Fitting a minibinder to 5-formyltetrahydrofolate cyclo-ligase

A surface rich in arginine and lysine poses a double problem. These side chains end in charges that are costly to take out of water, yet their stems offer hydrocarbon to pack against. At this site on Bifidobacterium 5-formyltetrahydrofolate cyclo-ligase, they lie among glycine-rich loops and scattered nonpolar groups, and a 78-residue helical minibinder must accommodate the mixture.

Target sequence: MLADMEANETKQALRKNAIARRKTTTAAQRLHAGETIARCIGGLPLPDRRCTVAAYVSMGSEVETRPLLHTLAEHGHRILLPRLGAGLEIGWGEYSDAPFEDYGERRPQEPSGATLPANILESASLILLPALLVDAWGNRLGRGGGWYDRALTHCVPGAPLVAVCWPWEVCAPPLPREPHDVPVTATLTPDGYTPIATSVG

Starting binder: MKIEEALEKIKRYKEEVYNNLESEEDKAILEQVYNEFMEDYKNTGDFSASLEDYLDELEIQFIPYLPGDMLEKLEKFL

In silico complex, binder last:
């Protein structure tokens, strides 16, 4: 117990360990995982009609999200993707057939086109977000920039928040929690969509 | 660009990120990562190798959502 808390409580170590494990995957495995989560669309908490989905463009050793983005678009959904701009500002852009803007290997690609304001997130019926770890209560560990913690201040209370990650990244030991953190309501991994029982709709 | 000028810009970019972080733990991580970069450079004299390790650690700890194009700006010093 105490040794686990001391050894496993630092965000720096948890992030390094999660990324190191992800890097044991191949690009083919990441793409296959992405195709698998795209086939899970029928299990997502989407309304019966076209809606707005906030999602993201995967990078590096993440499960590939591009197949899921394509599938959501084929079903007629509006997809909002992060626009990082030049600072810490919260912005969004709309997914389209246009090529993504590429800012190098250390930063995710972004949608082309107009930057939408942070409060557009109020229109999202479903929010898909990256996570390195998710515990049994829906607390997640992301990277330290805090973009999603800031962006989620704009979501509708009770909106489905789905962490997309690798299967070994769910059910982590209890993660550190800040007072303003919003727990996720479910996980989506190549093993499928799993609601988190402690999350209240 | 001279290494000394690059080091001053790297410090200013680090301070910009620091001032925009909300978590005290993430602030401490940023300072530690930066200090490890400076110590590694001091000990090895290999600016490009030390900077590459710094950028890798920033990516691990803070990407994808650091300010704008900060990592690309830092890569220009390689």
């Amino acid at each position: 117990m105490l040794a686990d808390m001391e050894a496993n409580e630092t965000k720096q170590a948890l992030r390094k360990n999660a990324i190191a494990r992800r890097k044991t995957t191949t690009a083919a495995q990441r793409l296959h995982a992405g195709e698998t989560i795209a086939r899970c669309i029928g299990g997502l908490p989407l309304p019966d009609r076209r809606c707005t989905v906030a999602a993201y463009v995967s990078m590096g050793s993440e499960v590939e999200t591009r197949p899921l983005l394509h599938t959501l678009a084929e079903h007629g959904h509006r997809i909002l993707l992060p626009r990082l701009g030049a600072g810490l500002e919260i912005g969004w852009g709309e997914y389209s057939d246009a090529p993504f803007e590429d800012y190098g290997e250390r930063r995710p690609q972004e949608p082309s086109g107009a930057t939408l304001p942070a409060n557009i997130l109020e229109s999202a019926s479903l929010i898909l977000l990256p996570a390195l770890l998710v515990d049994a209560w829906g607390n997640r560990l992301g990277r330290g920039g805090g973009w999603y913690d800031r962006a989620l201040t704009h979501c509708v209370p009770g909106a489905p928040l789905v962490a997309v990650c690798w299967p070994w990244e769910v059910c982590a030991p209890p993660l550190p929690r800040e007072p303003h953190d919003v727990p996720v309501t479910a996980t989506l991994t190549p093993d499928g969509y799993t609601p988190i029982a402690t999350s209240v709709g | 660009m001279k290494i000394e000028e690059a080091l001053e810009k790297i410090k200013r970019y680090k301070e910009e990120v620091y001032n925009n972080l909300e978590s005290e733990e993430d602030k401490a991580i940023l300072e530690q990562v930066y200090n490890e970069f400076m110590e590694d450079y001091k000990n090895t004299g290999d600016f490009s190798a030390s900077l590459e390790d710094y950028l890798d650690e920033l990516e691990i700890q803070f990407i994808p959502y650091l300010p704008g194009d900060m990592l690309e700006k830092l890569e220009k010093f390689l």

Every structure here, like every gain, loss or tie, is computed rather than measured. Each trial makes replacements in the incumbent, the best binder so far. In each contact, the binder residue is named first and its target partners after it.

Trial 1. E59Q+Q61E moves a negative charge along the binder's third helix. Glu59 forms a salt bridge with target Arg106, while Gln61 rests against Gln12 and Arg15. The variant's interaction is predicted to gain strength over the starting design, and it becomes the incumbent. In a shifted pose, Gln59 hydrogen-bonds to the backbone of Arg106 and Glu61 pairs with Arg15. The charge may be more useful here because target Arg106 has other acidic partners.

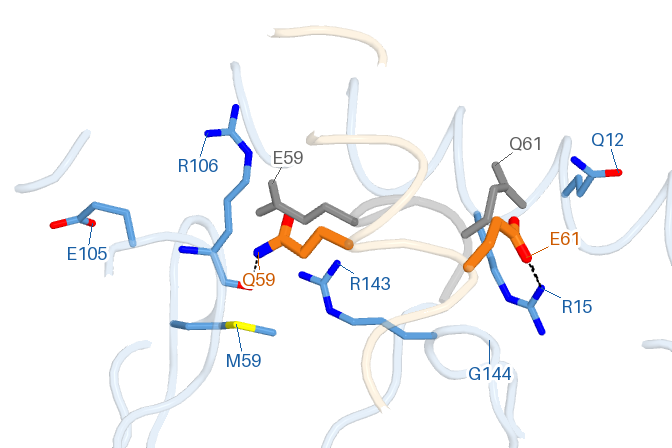
E59Q+Q61E near target Gln12, Arg15 and Arg106, with old side chains gray, new ones orange and target residues blue. Dashes in these pictures mark polar contacts in a single prediction; the text counts only contacts that most of the models share.

Trial 2. E52W+L66S+P67D alters Glu52, which pairs with target Arg106, and two loop residues: Leu66, whose backbone bonds to Arg107, and Pro67, which grazes it. The binder may well bind far less avidly, and the incumbent stays. No reliable pose emerges; a lost salt bridge and a loosened loop are both plausible causes.

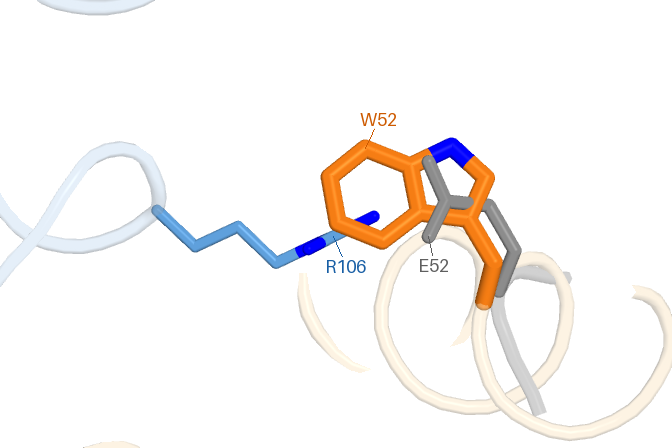
E52W beside target Arg106, laid onto the earlier design's pose.

Trial 3. I29M+E61Q changes Ile29, lying against target Gln12 from the second helix, and Glu61, paired with Arg15. The result is likely a much poorer binder than the incumbent, and it cannot be placed with confidence. Losing the salt bridge is the simplest explanation, since binder positions 59 and 61 are now both neutral, but the methionine may contribute.

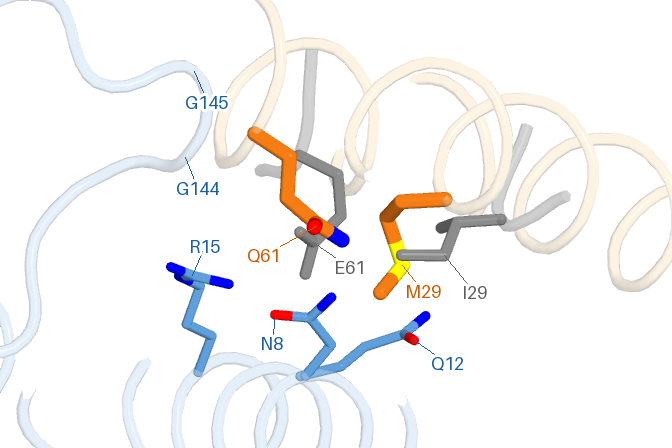
I29M+E61Q near target Asn8, Gln12 and Arg15.

Trial 4. Q32K+I60L+I63L replaces Gln32, which brushes target Gln12, Ile60, which sits against Arg15 and Ile19, and Ile63, which meets Arg107. In the model, the binder appears to outbind the incumbent, and all three replacements are kept. Leu60 additionally reaches Lys16 and Arg143, Leu63 adds Leu84 and Pro108, and Lys32 finds no steady partner. Leucine branches farther from the backbone than isoleucine, which may suit both the helix and these nonpolar surfaces.

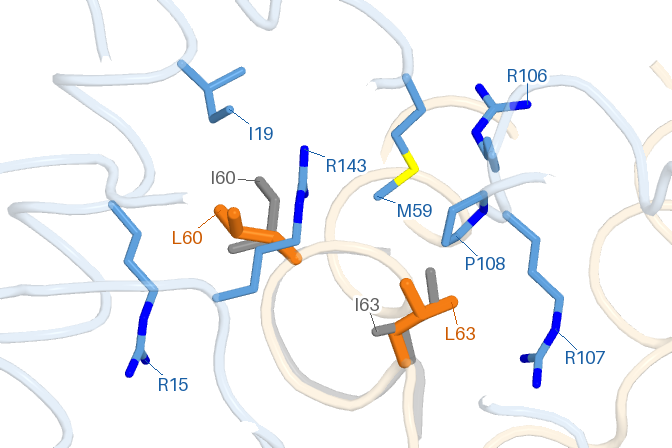
I60L+I63L among target Arg15, Ile19, Arg107, Pro108 and Arg143.

Trial 5. A28V+K32Y+L60E changes Ala28, barely reaching target Met5, the unengaged Lys32, and Leu60, nestled among Ile19 and three basic residues. Compared with the incumbent, the variant shows a large predicted loss of affinity and is dropped. Its pose is uncertain. Despite the surrounding positive charge, binder position 60 probably needs hydrocarbon, although the other replacements cloud that inference.

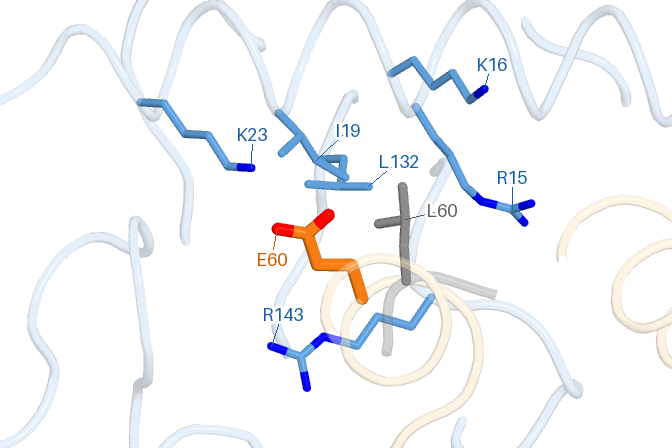
L60E among target Arg15, Lys16, Ile19 and Arg143.

Trial 6. I29N+E57I+Q59Y affects Ile29, now against target Asn8, Glu57, paired with Lys16, and Gln59, bonded to the Arg106 backbone. The combination sharply reduces computed affinity and is set aside. With no dependable structure, the removed salt bridge, the bulky tyrosine and the polar asparagine all remain suspects.

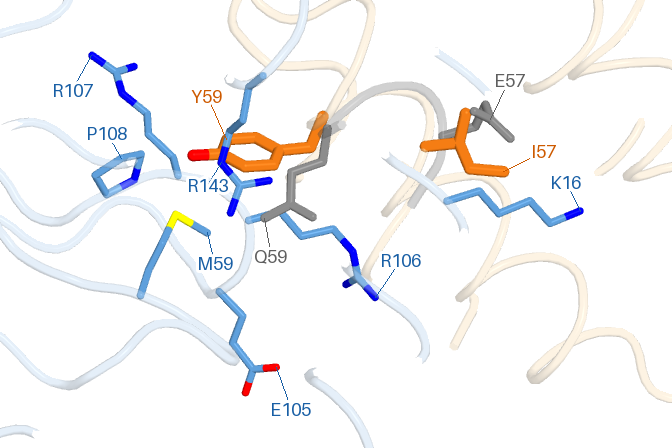
E57I+Q59Y near target Lys16, Arg106 and Arg143.

Trial 7. L21I+L66V+L71F exchanges three leucines. Leu21 has no steady target contact, Leu66 bonds through its backbone to Arg107, and Leu71 leans on Arg106 from the fourth helix. The modelled interaction gains strength, giving a new incumbent. Val66 and Phe71 keep the same partners, and Ile21 still has none. Elsewhere, binder Asn20 meets Gly87, Tyr65 trades contact with Leu88 for a hydrogen bond to the Gly145 backbone, and Leu63 leaves Pro108. The replaced residues' contacts do not explain the gain; subtle repacking might.

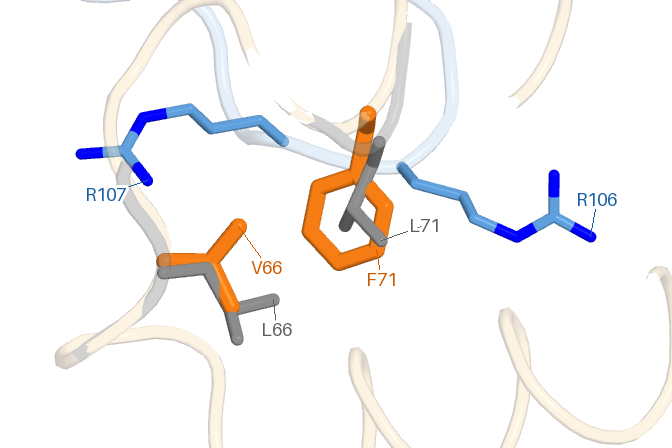
L66V+L71F beside target Arg106 and Arg107.

Trial 8. E25A+D56Q+E61K replaces three acids: Glu25, near the like charge of target Asp4, Asp56, bridging Lys23 and Arg106, and Glu61, paired with Arg15. The binder is expected to bind much less avidly than the incumbent, and no convincing pose is found. Removing these salt bridges and placing lysine by target Arg15 probably outweighs any relief of repulsion.

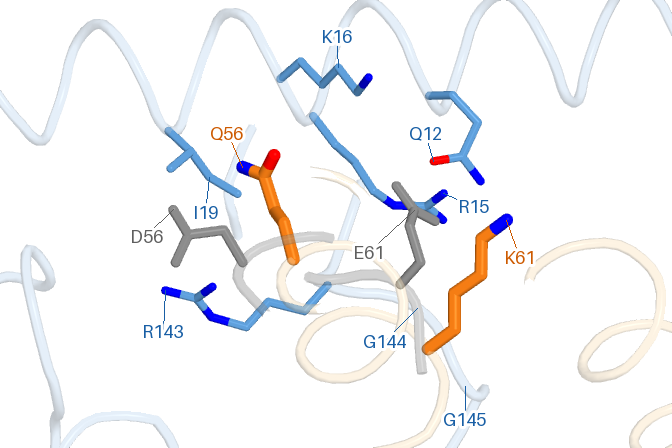
D56Q+E61K near target Gln12, Arg15 and Arg143.

Trial 9. E22S+E25K+D26G+E52A changes Glu22, against target Leu88, Glu25, beside Asp4, Asp26, skimming Asn8, and Glu52, paired with Arg106. The prediction is a far poorer binder than the incumbent, with no settled placement. A much less negative binder may suit this basic site badly, and glycine may also weaken the second helix.

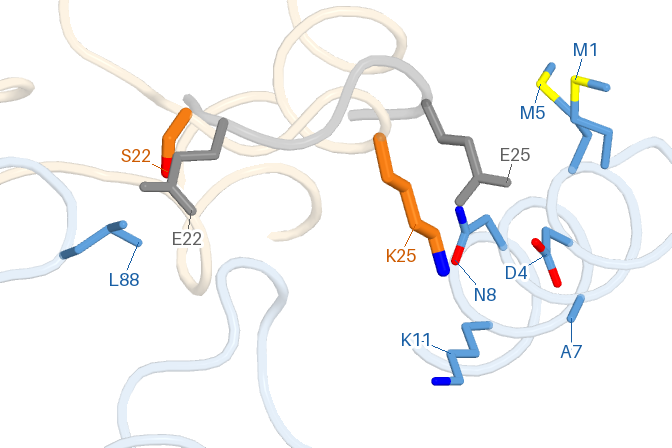
E22S+E25K near target Asp4, Asn8 and Leu88, laid onto the earlier design's pose.

Trial 10. E25N+D53K+E72I alters Glu25, beside target Asp4, Asp53, which lacks a steady partner, and Glu72, against Tyr103 and Gly104. With these in place, the modelled binder appears to roughly match the incumbent, which is retained. Asn25 only grazes the target, Lys53 stays unengaged, Ile72 touches Tyr103, and binder Glu52 loses its bridge to Arg106. Reduced repulsion may offset that loss.

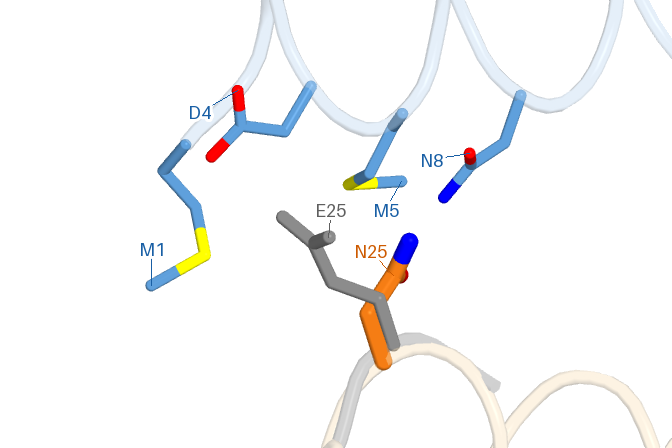
E25N near target Asp4, Met5 and Asn8.

Trial 11. D56Q+Q59D+F62Y+V66S changes Asp56 and Gln59, both engaging target Arg106, Phe62, brushing Gly144, and Val66, bonded by its backbone to Arg107. Against the incumbent, computed affinity falls steeply, and the pose is unresolved. An acid at binder position 59 apparently cannot stand in for the one at 56, though four simultaneous changes leave the cause open.

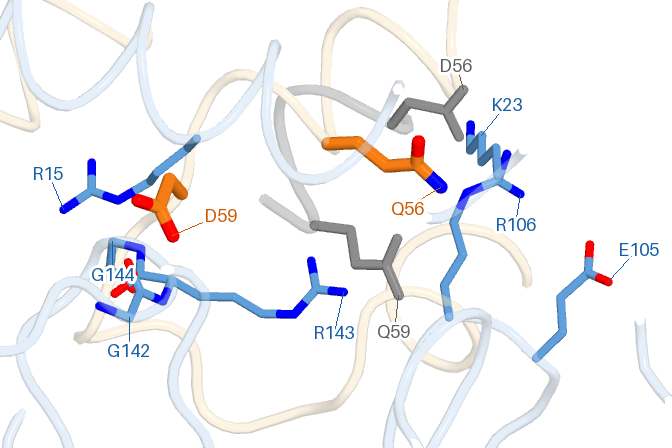
D56Q+Q59D near target Lys23, Arg106 and Arg143, laid onto the earlier design's pose.

Trial 12. I29N+L55S+D56Q puts neutral polar groups in place of Ile29, against target Asn8 and Gln12, Leu55, against Arg106, and Asp56, bridging Lys23 and Arg106. The replacements greatly reduce predicted affinity and are discarded. No trustworthy complex results, perhaps because target Arg106 is deprived of nonpolar cover and a countercharge together.

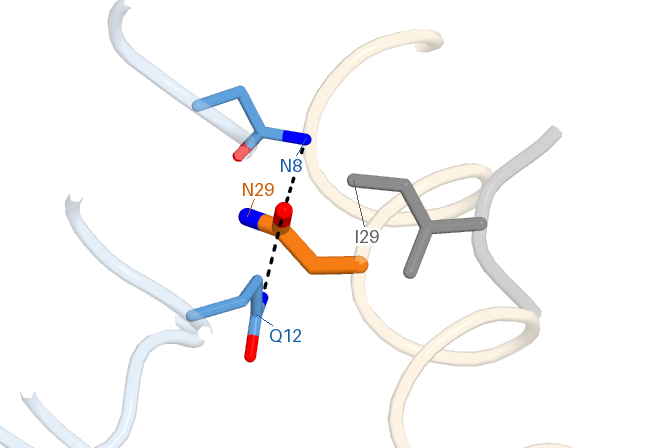
I29N beside target Asn8 and Gln12.

Trial 13. E22D+D56N+L63F+E72Q changes Glu22, against target Leu88, the salt-bridging Asp56, Leu63, against Leu84 and Arg107, and Glu72, against Tyr103 and Gly104. The modelled interaction loses much strength, so the incumbent stands. In a shifted pose, Phe63 meets Met59, Arg106, Arg107 and Pro108, Asn56 offers Arg106 only a hydrogen bond, Asp22 disengages, and Gln72 keeps Tyr103. The ring's wider contacts seem not to repay the lost salt bridges, and its bulk may displace the binder.

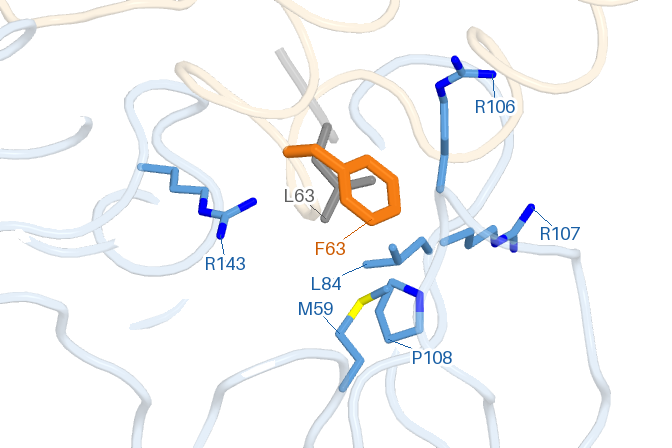
L63F among target Met59, Leu84, Arg106, Arg107 and Pro108.

Trial 14. N20S+E61S+L63D+F71L alters Asn20, against target Gly87, Glu61, paired with Arg15, Leu63, against Leu84 and Arg107, and Phe71, against Arg106. The binder is predicted to bind far less avidly and is not kept. The pose moves: Ser61 bonds to Gln12, Asp63 lies by Gly144 and Trp147, Ser20 makes only glancing contact, and Leu71 stays on Arg106. Binder Asp26 takes over the pairing with Arg15, but this apparently cannot compensate for the disturbed contacts of the third helix.

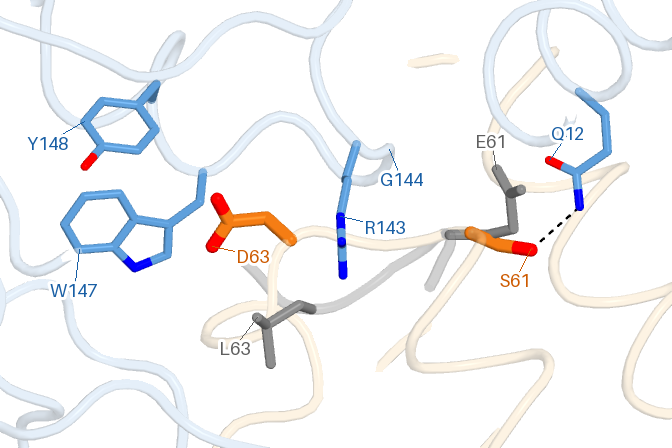
E61S+L63D near target Gln12, Gly144 and Trp147, with the old binder laid onto the new pose.

Trial 15. E25N+F62L+G68P+E72I changes Glu25, beside target Asp4, Phe62, grazing Gly144, Gly68, just reaching Tyr103 and Arg107, and Glu72, against Tyr103 and Gly104. The prediction is a better binder than the incumbent, and all four replacements are kept. Pro68 rests on Tyr103 and Arg107, Ile72 keeps Tyr103, Asn25 removes the like-charge contact, and Leu62 remains marginal. Binder Asn20 also gains Ala86, and Lys32 bonds to Gln12. Since E25N+E72I brings no net gain alongside D53K in trial 10, a proline that adds packing and stiffens the loop is an attractive explanation, though no variant isolates it.

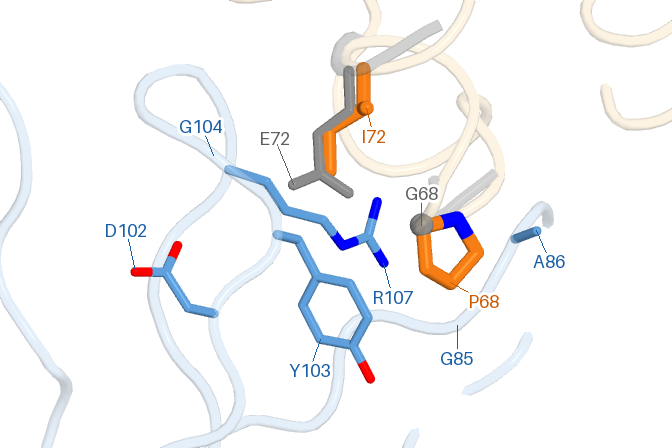
G68P+E72I near target Tyr103, Gly104 and Arg107.

The design from trial 15 is the best overall. It combines the replacements of trials 1, 4, 7 and 15 and is predicted to bind far better than the start.

Final binder: MKIEEALEKIKRYKEEVYNNIESENDKAILEKVYNEFMEDYKNTGDFSASLEDYLDELQLELLPYVPPDMFIKLEKFL

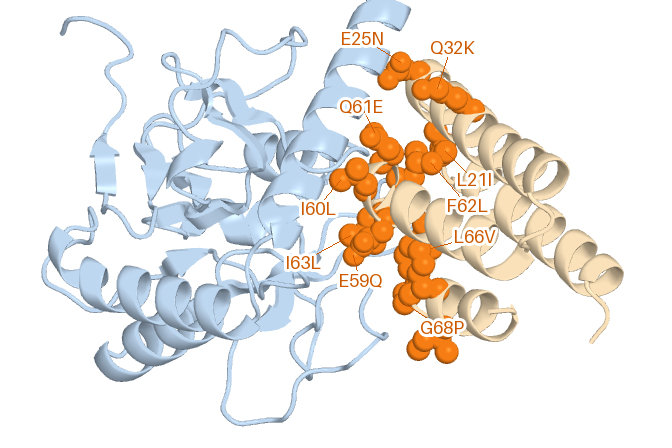
The final complex, with the target pale blue, the binder pale orange and side chains that differ from the start as orange spheres.

The predictions favor an interface carried by the binder's third helix, with acids at particular places: Asp56 facing target Arg106, Glu57 facing Lys16 and Glu61 facing Arg15. Binder Glu52 and Glu75 add further pairing with Arg106, while Leu55 and Phe71 pack against that arginine and neutral Gln59 bonds to its backbone. Leucine is favored at binder position 60, against Ile19 and the basic side chains, and at 63, against Leu84. Just beyond, binder Pro64, Tyr65 and Val66 make hydrogen bonds to the target's loops, and nonpolar Pro68 and Ile72 cover Tyr103.

The predictions disfavor designs that remove the charge of binder Asp56 or Glu61, strip several acids at once, put a carboxylate at 60 or 63, or place serine at 66. Because every trial combines replacements, these preferences are firmer as a pattern than at any single position: acids at the target's charged tips, and well-fitted hydrocarbon along the surfaces between them.